Interviewer: A glutamate in a loop of peptide deformylase sits among side chains from both chains of our starting antibody Fv.

The target is: MLLQVAQLGHPILRQKAESVKDINDPKVQELIDNLIATVMDVDGVGIAAPQVYQPWRLFILASHPNPRYPNAPEMEPTAIINPKIISTSPELIKDWEGCLSIPGIRSKVLRHKAITVTFFNRDGKRERKKFEDFIARIFQHEYDHLEGIVFLDKLVDMSETITEKEYQKLMKKEKEEKEKKVNSKKPAKQKTKSKNLKKQISAKA

The starting design is: VH: EVQLVESGGNLVQPGGSLRLSCEVSGFQFKDSRDSWVRQAPGQGLEWLSIIYPSDFKGYAESVKDRFTISRPDSKNTLYLQMNSLRAEDTGTYFCARFQYGKRKVTTVWGQGTTVTVSS VL: DIQMTQSPSSLSASVGDRVTITCQASQDVFYFLNWYQQKPGKAPKLLIYGASNRTTGVSSKFSGSGSGTHFTLTISSLQPEDIATYYCQQRPTRPHSFGGGTKVEIK

The predicted pose of the binder on its target:
Amino acid sequence: MLLQVAQLGHPILRQKAESVKDINDPKVQELIDNLIATVMDVDGVGIAAPQVYQPWRLFILASHPNPRYPNAPEMEPTAIINPKIISTSPELIKDWEGCLSIPGIRSKVLRHKAITVTFFNRDGKRERKKFEDFIARIFQHEYDHLEGIVFLDKLVDMSETITEKEYQKLMKKEKEEKEKKVNSKKPAKQKTKSKNLKKQISAKA
Amino acid sequence: EVQLVESGGNLVQPGGSLRLSCEVSGFQFKDSRDSWVRQAPGQGLEWLSIIYPSDFKGYAESVKDRFTISRPDSKNTLYLQMNSLRAEDTGTYFCARFQYGKRKVTTVWGQGTTVTVSS
Amino acid sequence: DIQMTQSPSSLSASVGDRVTITCQASQDVFYFLNWYQQKPGKAPKLLIYGASNRTTGVSSKFSGSGSGTHFTLTISSLQPEDIATYYCQQRPTRPHSFGGGTKVEIK
């Protein structure tokens, strides 16, 4: 079942989410299935329960290649329940983010390159994982939703904020310039893989 | 419950073309990622191509520009169009469906169809 | 491309032995690694996804572990029905490369 996504301005996006008390509750399990269906329908890479009007500490990581994120690393859609970030790298990475709850806008946000987290999976088992790069960016973006924080609260520079249309123009221009450089440096027989292509694309919730 | 059946494997000459089909039966999940994987005689598995629910597609470099994966929604059929075939394309071709649903991740494979590229 | 190096390429063991197969990735694949079993003349079968999760119907004698670049598949008590070639596959980065396989035989 596809769920309605709350947009910026709705109070639910500013509310601190509550812990999930019973992971095996049929309502929790149904929400997980519906969140996965919703994020996949819109080619998102993550979605948090508050974005669908449920103030629970639960989100989905769903990184995968799609037209909006062609270089996103693939993973199985994963429910993250009652998460904690227990350590972070000193290195920060600046990159584009967008949000399903803030349509048409992208901007740059600094996130830790690596995080170590704990959470419960949908079977109620406690997990401890290290995430890096794009998946770590998604996790931090979705974790902020559980704290009532949206990516616009964490902008590096407001002047770097652009519309989705201008973002798409920028990405097309950068892709064409990289293809032109690769073709000029590597005649026929030694075509390299997409070296220096951005693997990370802005997280979207 | 979900079953995949490949067909269309044949003997073809180098430079020829062939279209493989993979018929999918049973219940369909919303997040289904379909792949083609081949296995040369006596060799290991080689990933070739994938198609995602969004119809975004990926290819191995060895087959890019020669092979095209497709999945028309109305037919429950996955295709692999193979052009400019070479002797090294000889092998058994499997389709596989990666599914994410209700607490489970599953991958269902077809039985394979054999392609021989020889003059 | 991510290279998947699988060790050993083959092994022979006795019935009841504990068997361990390793898979090394040239780059970080986090925990998104699958293990497959392929019996002679058959299609591959998924055993383990996400490094450590058994899929439906897979015996508890199979277990997976690891993260990042180093992964293991363990068969706790080898039986004749486990004669097969085992493959790892990374999922995060296209091409979704497989390891070279480990052929398991009974002495």

How should we read what follows?

Designer: Structures and outcomes alike are predictions, and real binding may differ. Numbering runs sequentially along each chain. I label antibody residues heavy or light; all others are the target's. That glutamate is Glu74, which forms salt bridges with heavy Arg33 and light Arg91. Each variant is compared with the parent, the best design so far.

Interviewer: What is the expected effect of heavy Y52R with light F30I and G50N?

Designer: They are expected to weaken binding greatly. In CDR-H2, heavy Tyr52 lies against Pro65 and hydrogen-bonds to Glu74. Arginine makes a salt bridge there but leaves Pro65 for His64. Light Ile30 trades Glu132 and Ile135 for Phe131, and light Asn50 hydrogen-bonds to Thr78. The pose shifts, and light His96 loses its hydrogen bond to Glu74, so the added charge may not repay the disturbed fit.

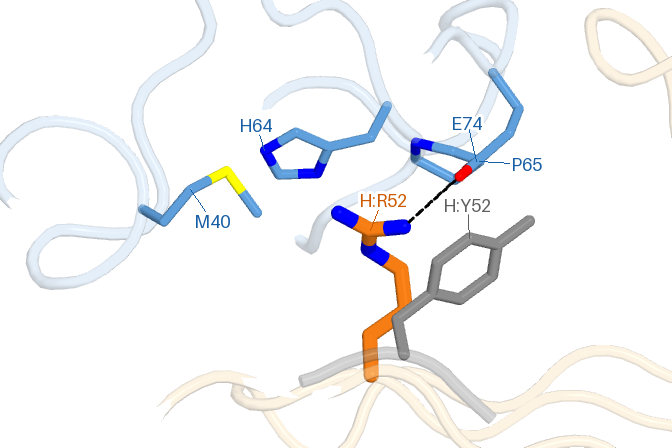
Heavy Y52R near target His64, Pro65 and Glu74, with the old side chain gray, the new one orange and target residues blue. These views use one predicted model apiece and draw its polar contacts as dashes; a bond that most other predictions lack is treated as absent in the text.

Interviewer: Is the effect of heavy Y52L and S54Y with light T93W positive, negative or null?

Designer: Negative for predicted affinity. Heavy Tyr54 reaches Asp43, Asn66 and Pro67, and light Trp93 meets Pro73. But heavy Leu52 keeps only Pro65, having no hydroxyl for Glu74, and light Arg91 loses its salt bridge. Those losses around Glu74 plausibly outweigh the additions.

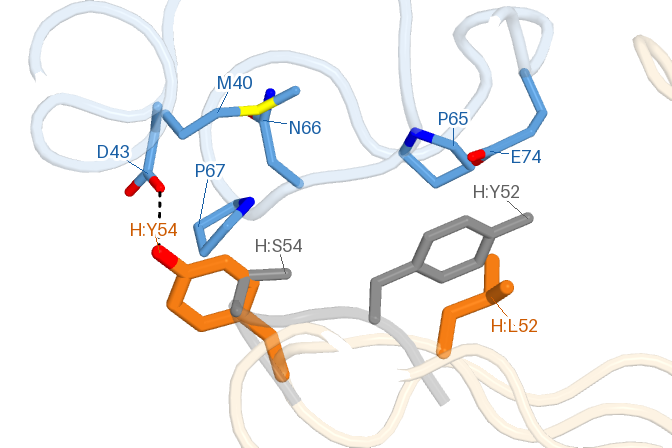
Heavy S54Y and Y52L near target Asp43, Pro65, Asn66, Pro67 and Glu74.

Interviewer: Do light D28K, R91N and P92W improve binding?

Designer: No, predicted binding is far worse, and the model cannot place the antibody reliably. In the parent, light Asp28 sits near the like-charged Glu132, so lysine looks reasonable. However, the other swaps remove light Arg91's charge and replace light Pro92, whose backbone hydrogen-bonds to that of Glu74. I suspect those CDR-L3 changes, though neither is isolated.

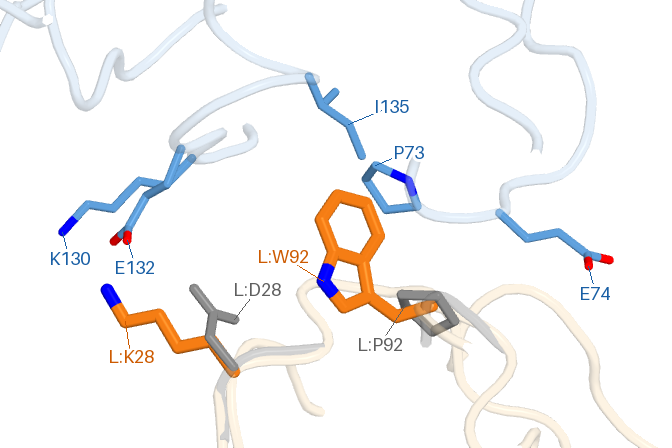
Light P92W and D28K, laid onto the parent's pose, near target Pro73, Glu74 and Glu132.

Interviewer: Would a variant with heavy S54V and light Y31F and Y49F be preferred?

Designer: No, the parent is predicted to bind better. Light Phe31 keeps the tyrosine's contacts with Lys129 and Phe131. Heavy Val54 settles against Pro67, and light Phe49, in the framework, against Glu76. Each swap removes a hydroxyl, and heavy Arg33 loses a hydrogen bond to the Met75 backbone, but the contacts offer no clear explanation.

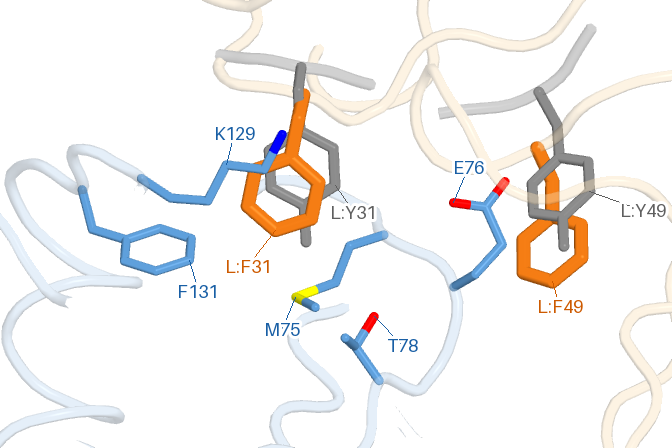
Light Y31F and Y49F near target Glu76, Lys129 and Phe131.

Interviewer: Do heavy Y52F and Y100H with light Y31F cost us anything?

Designer: Yes, some binding is predicted to be lost. Heavy His100 in CDR-H3 keeps Pro77 and adds Ile36, while light Phe31 packs as before. Heavy Phe52 still touches Pro65 and Glu74 but cannot hydrogen-bond, which hints that the ring alone is not enough. Heavy Arg103 also loses its salt bridge to Asp123, so the cause may be shared.

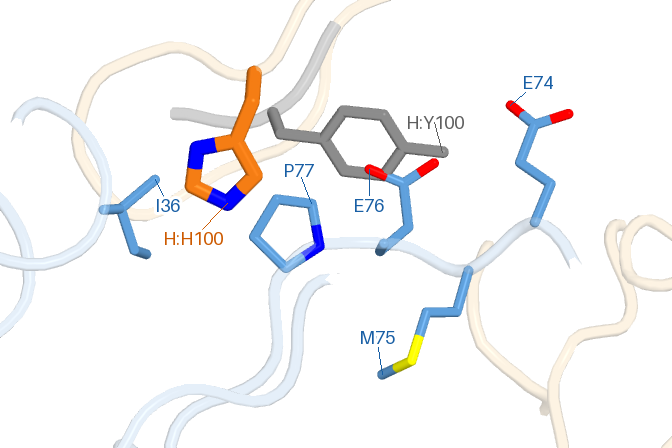
Heavy Y100H near target Ile36 and Pro77.

Interviewer: How do heavy D31N and light F32H and R91Y affect the bound state?

Designer: It is predicted to be severely destabilised, with no trustworthy pose. In the parent, heavy Asp31 touches Met40, and light Phe32 lies against Met75, Glu76 and Ile135. A smaller, polar histidine probably suits that largely hydrophobic patch less well, and tyrosine cannot replace light Arg91's salt bridge to Glu74.

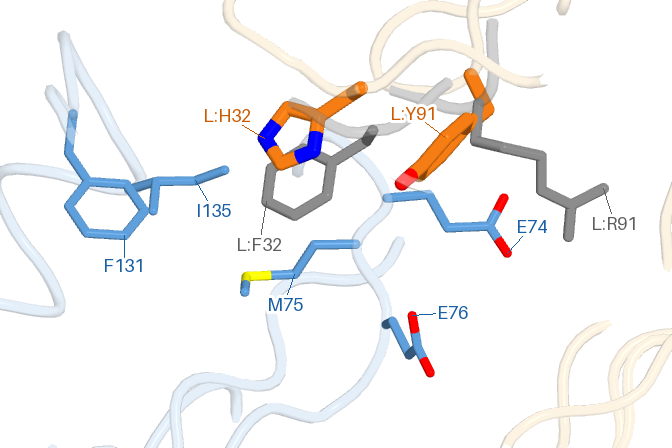
Light F32H and R91Y near target Glu74, Met75 and Ile135.

Interviewer: What should we expect from heavy Y52N, S54G and F56I?

Designer: Much weaker predicted binding, again without a dependable pose. Heavy Ser54 only grazes the target, but heavy Phe56 covers Pro65, Asn66, Pro67 and Pro70. Aromatic faces stack well against prolines, so losing both CDR-H2 rings probably leaves that loop unsupported.

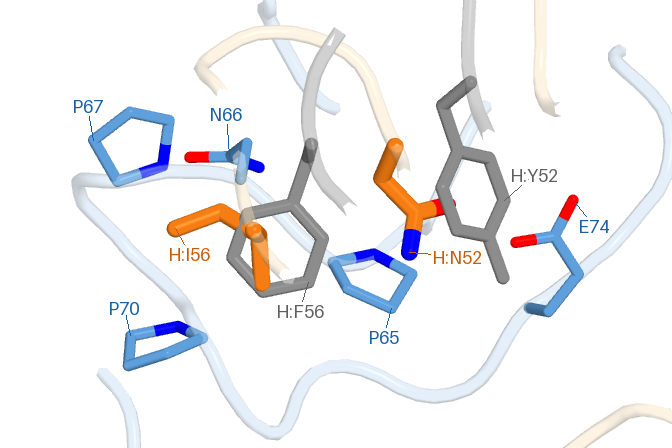
Heavy F56I and Y52N near target Pro65, Pro67, Pro70 and Glu74.

Interviewer: Which way does affinity move with heavy S54G and R103Y plus light Y31W?

Designer: Down, in the prediction. Light Trp31 touches the same Lys129 and Phe131 as tyrosine, and heavy Gly54 makes no lasting contact. Heavy Arg103 hydrogen-bonds to Asn24, Gln29 and the Arg122 backbone and pairs with Asp123. Tyrosine there gives up all of this, the likeliest source of the loss.

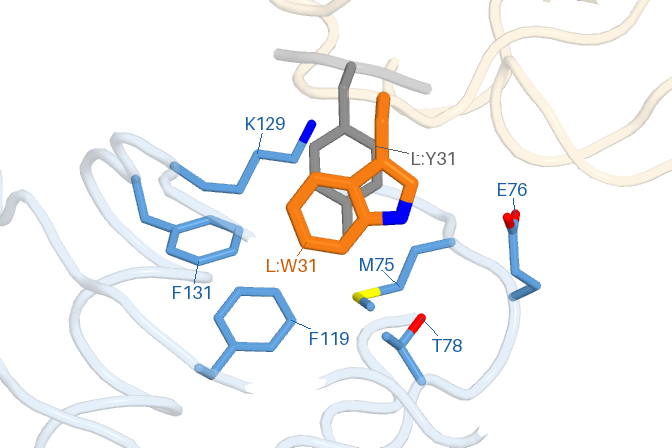
Light Y31W near target Lys129 and Phe131.

Interviewer: Does binding improve with heavy D31N and light F30K and Y49R?

Designer: Yes, it is predicted to, and this becomes the parent. Light Lys30 replaces phenylalanine's packing with a salt bridge to Glu132. Light Arg49 pairs with Glu76, which tyrosine hardly reached. Heavy Asn31 stays on Met40 while shedding a negative charge near Asp41. The pose shifts, letting heavy Ser54 hydrogen-bond to Asp43, although heavy Arg103 loses Asp123. All these swaps plausibly suit an acidic surface, but none can be credited alone.

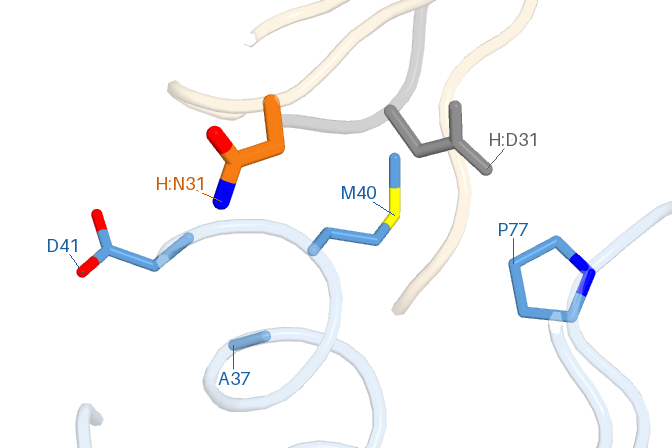
Heavy D31N near target Ala37, Met40 and Asp41.

Interviewer: Would heavy N31Y and K104I with light R91L be preferred over this parent?

Designer: No, the parent is expected to bind far better. Heavy Tyr31 spreads over Ala37, Met40 and Asp41, hydrogen-bonding to the last, and heavy Ile104 loses only a faint touch on Arg122. Light Leu91, though, forfeits the Glu74 salt bridge, and heavy Ser54 lets go of Asp43. Every variant replacing light Arg91 fares much worse, which suggests its charge matters, though other swaps always accompany it.

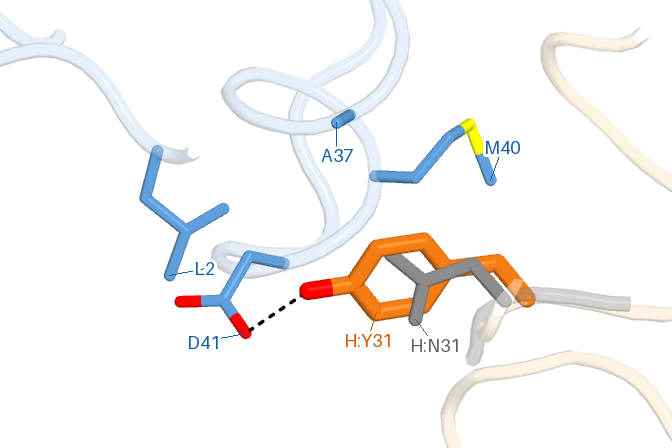
Heavy N31Y near target Ala37, Met40 and Asp41.

Interviewer: Is there any cost to heavy F98R alone?

Designer: Yes, a large loss of predicted binding. Heavy Phe98 in CDR-H3 has no persistent target contact. Arginine gains a salt bridge to Glu76, while light Tyr31 loses a hydrogen bond to the Lys130 backbone. Light Arg49 already pairs with Glu76, so the arginines may crowd and repel each other.

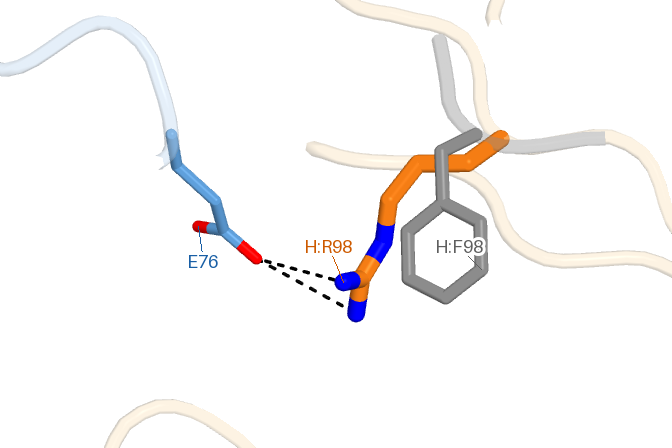
Heavy F98R near target Glu76.

Interviewer: What does light F32W do to the bound state?

Designer: It is predicted to stabilise it, and the swap is kept. In this parent, light Phe32 in CDR-L1 touches Met75 and Ile135. Tryptophan holds both and extends to Phe131, which light Tyr31 now also packs against. The larger ring seems to cover the hydrophobic patch more fully.

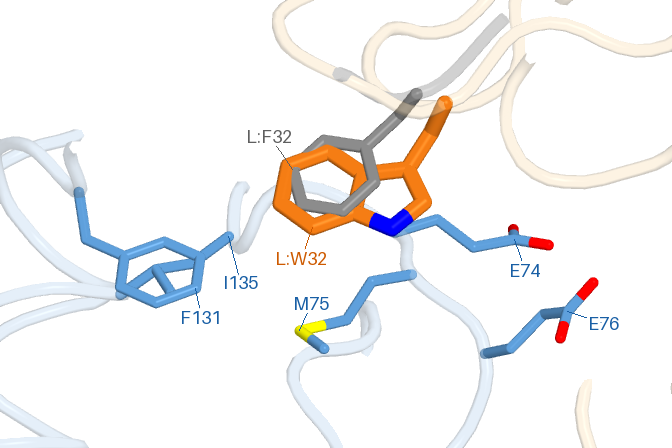
Light F32W near target Met75, Phe131 and Ile135.

Interviewer: And the expected effect of light W32I?

Designer: It is expected to diminish binding. Isoleucine touches Glu74 and Met75 but falls short of Phe131 and Ile135. Being hydrophobic is apparently insufficient without the ring's reach, so tryptophan stays.

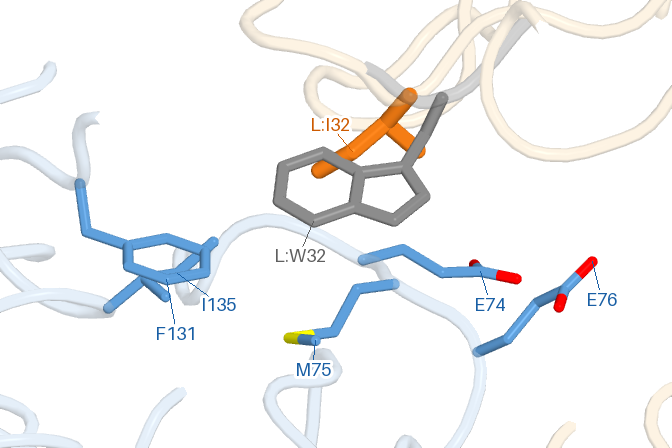
Light W32I near target Glu74, Met75, Phe131 and Ile135.

Interviewer: Are heavy F98R and Q99E with light R49Y positive, negative or null for affinity?

Designer: Positive in the prediction, making this the new parent. Heavy Arg98 takes over the Glu76 salt bridge, while light Tyr49, the original residue, simply rests against that glutamate. Heavy Glu99, like the glutamine before it, stays off the target. Heavy Asn31 gains contact with Asp41 and heavy Tyr100 with Ile36, though heavy Arg33 and Arg103 lose hydrogen bonds involving backbone. The contrast with heavy F98R alone suggests that Glu76 favors a single arginine partner, but heavy Glu99 and light Trp32 also differ between those variants.

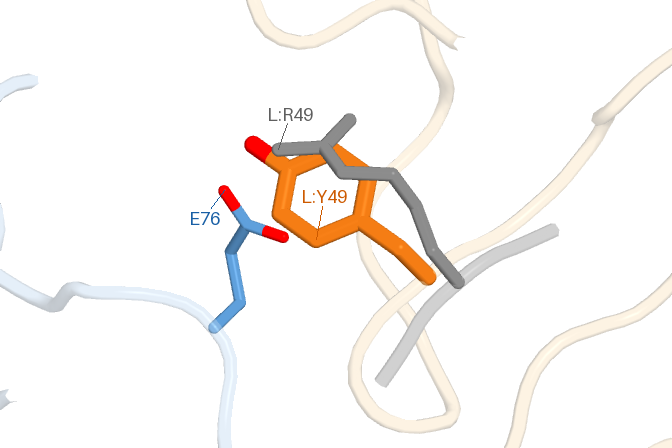
Light R49Y near target Glu76.

Interviewer: Which design is best overall?

Designer: That last one, which is predicted to bind far better than the start and has a confidently modelled interface. It carries heavy D31N, F98R and Q99E and light F30K and F32W.

Its sequence is: VH: EVQLVESGGNLVQPGGSLRLSCEVSGFQFKNSRDSWVRQAPGQGLEWLSIIYPSDFKGYAESVKDRFTISRPDSKNTLYLQMNSLRAEDTGTYFCARREYGKRKVTTVWGQGTTVTVSS VL: DIQMTQSPSSLSASVGDRVTITCQASQDVKYWLNWYQQKPGKAPKLLIYGASNRTTGVSSKFSGSGSGTHFTLTISSLQPEDIATYYCQQRPTRPHSFGGGTKVEIK

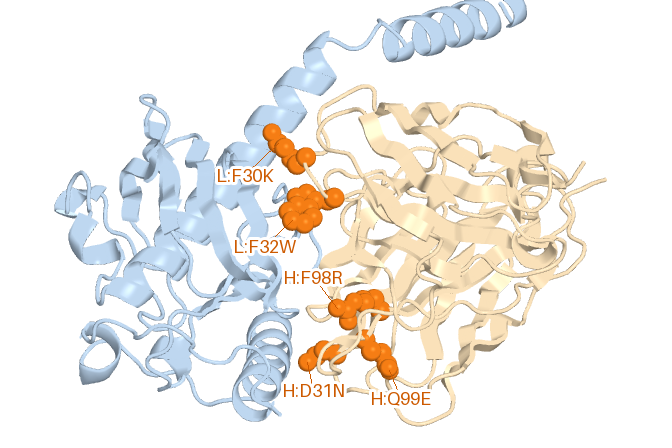
The final complex, with the target pale blue, the binder pale orange and side chains that differ from the start as orange spheres.

Interviewer: So what does this target want from a binder?

Designer: The predictions favor keeping Glu74 surrounded by heavy Arg33, light Arg91, the hydroxyl of heavy Tyr52 and the backbone of light Pro92. They favor aromatic rings at heavy 52 and 56 against the proline-rich loop, and tryptophan at light 32 across Met75, Phe131 and Ile135, the only gain traced to a single swap.

With less certainty, they favor lysine at light 30 for Glu132, neutral asparagine at heavy 31 beside Asp41, and arginine at heavy 103 near Gln29. For Glu76, the best design pairs arginine at heavy 98 with tyrosine at light 49.

They argue against arginines at both of those positions, against a smaller side chain at light 32, and against giving up the hold on Glu74 for new contacts elsewhere.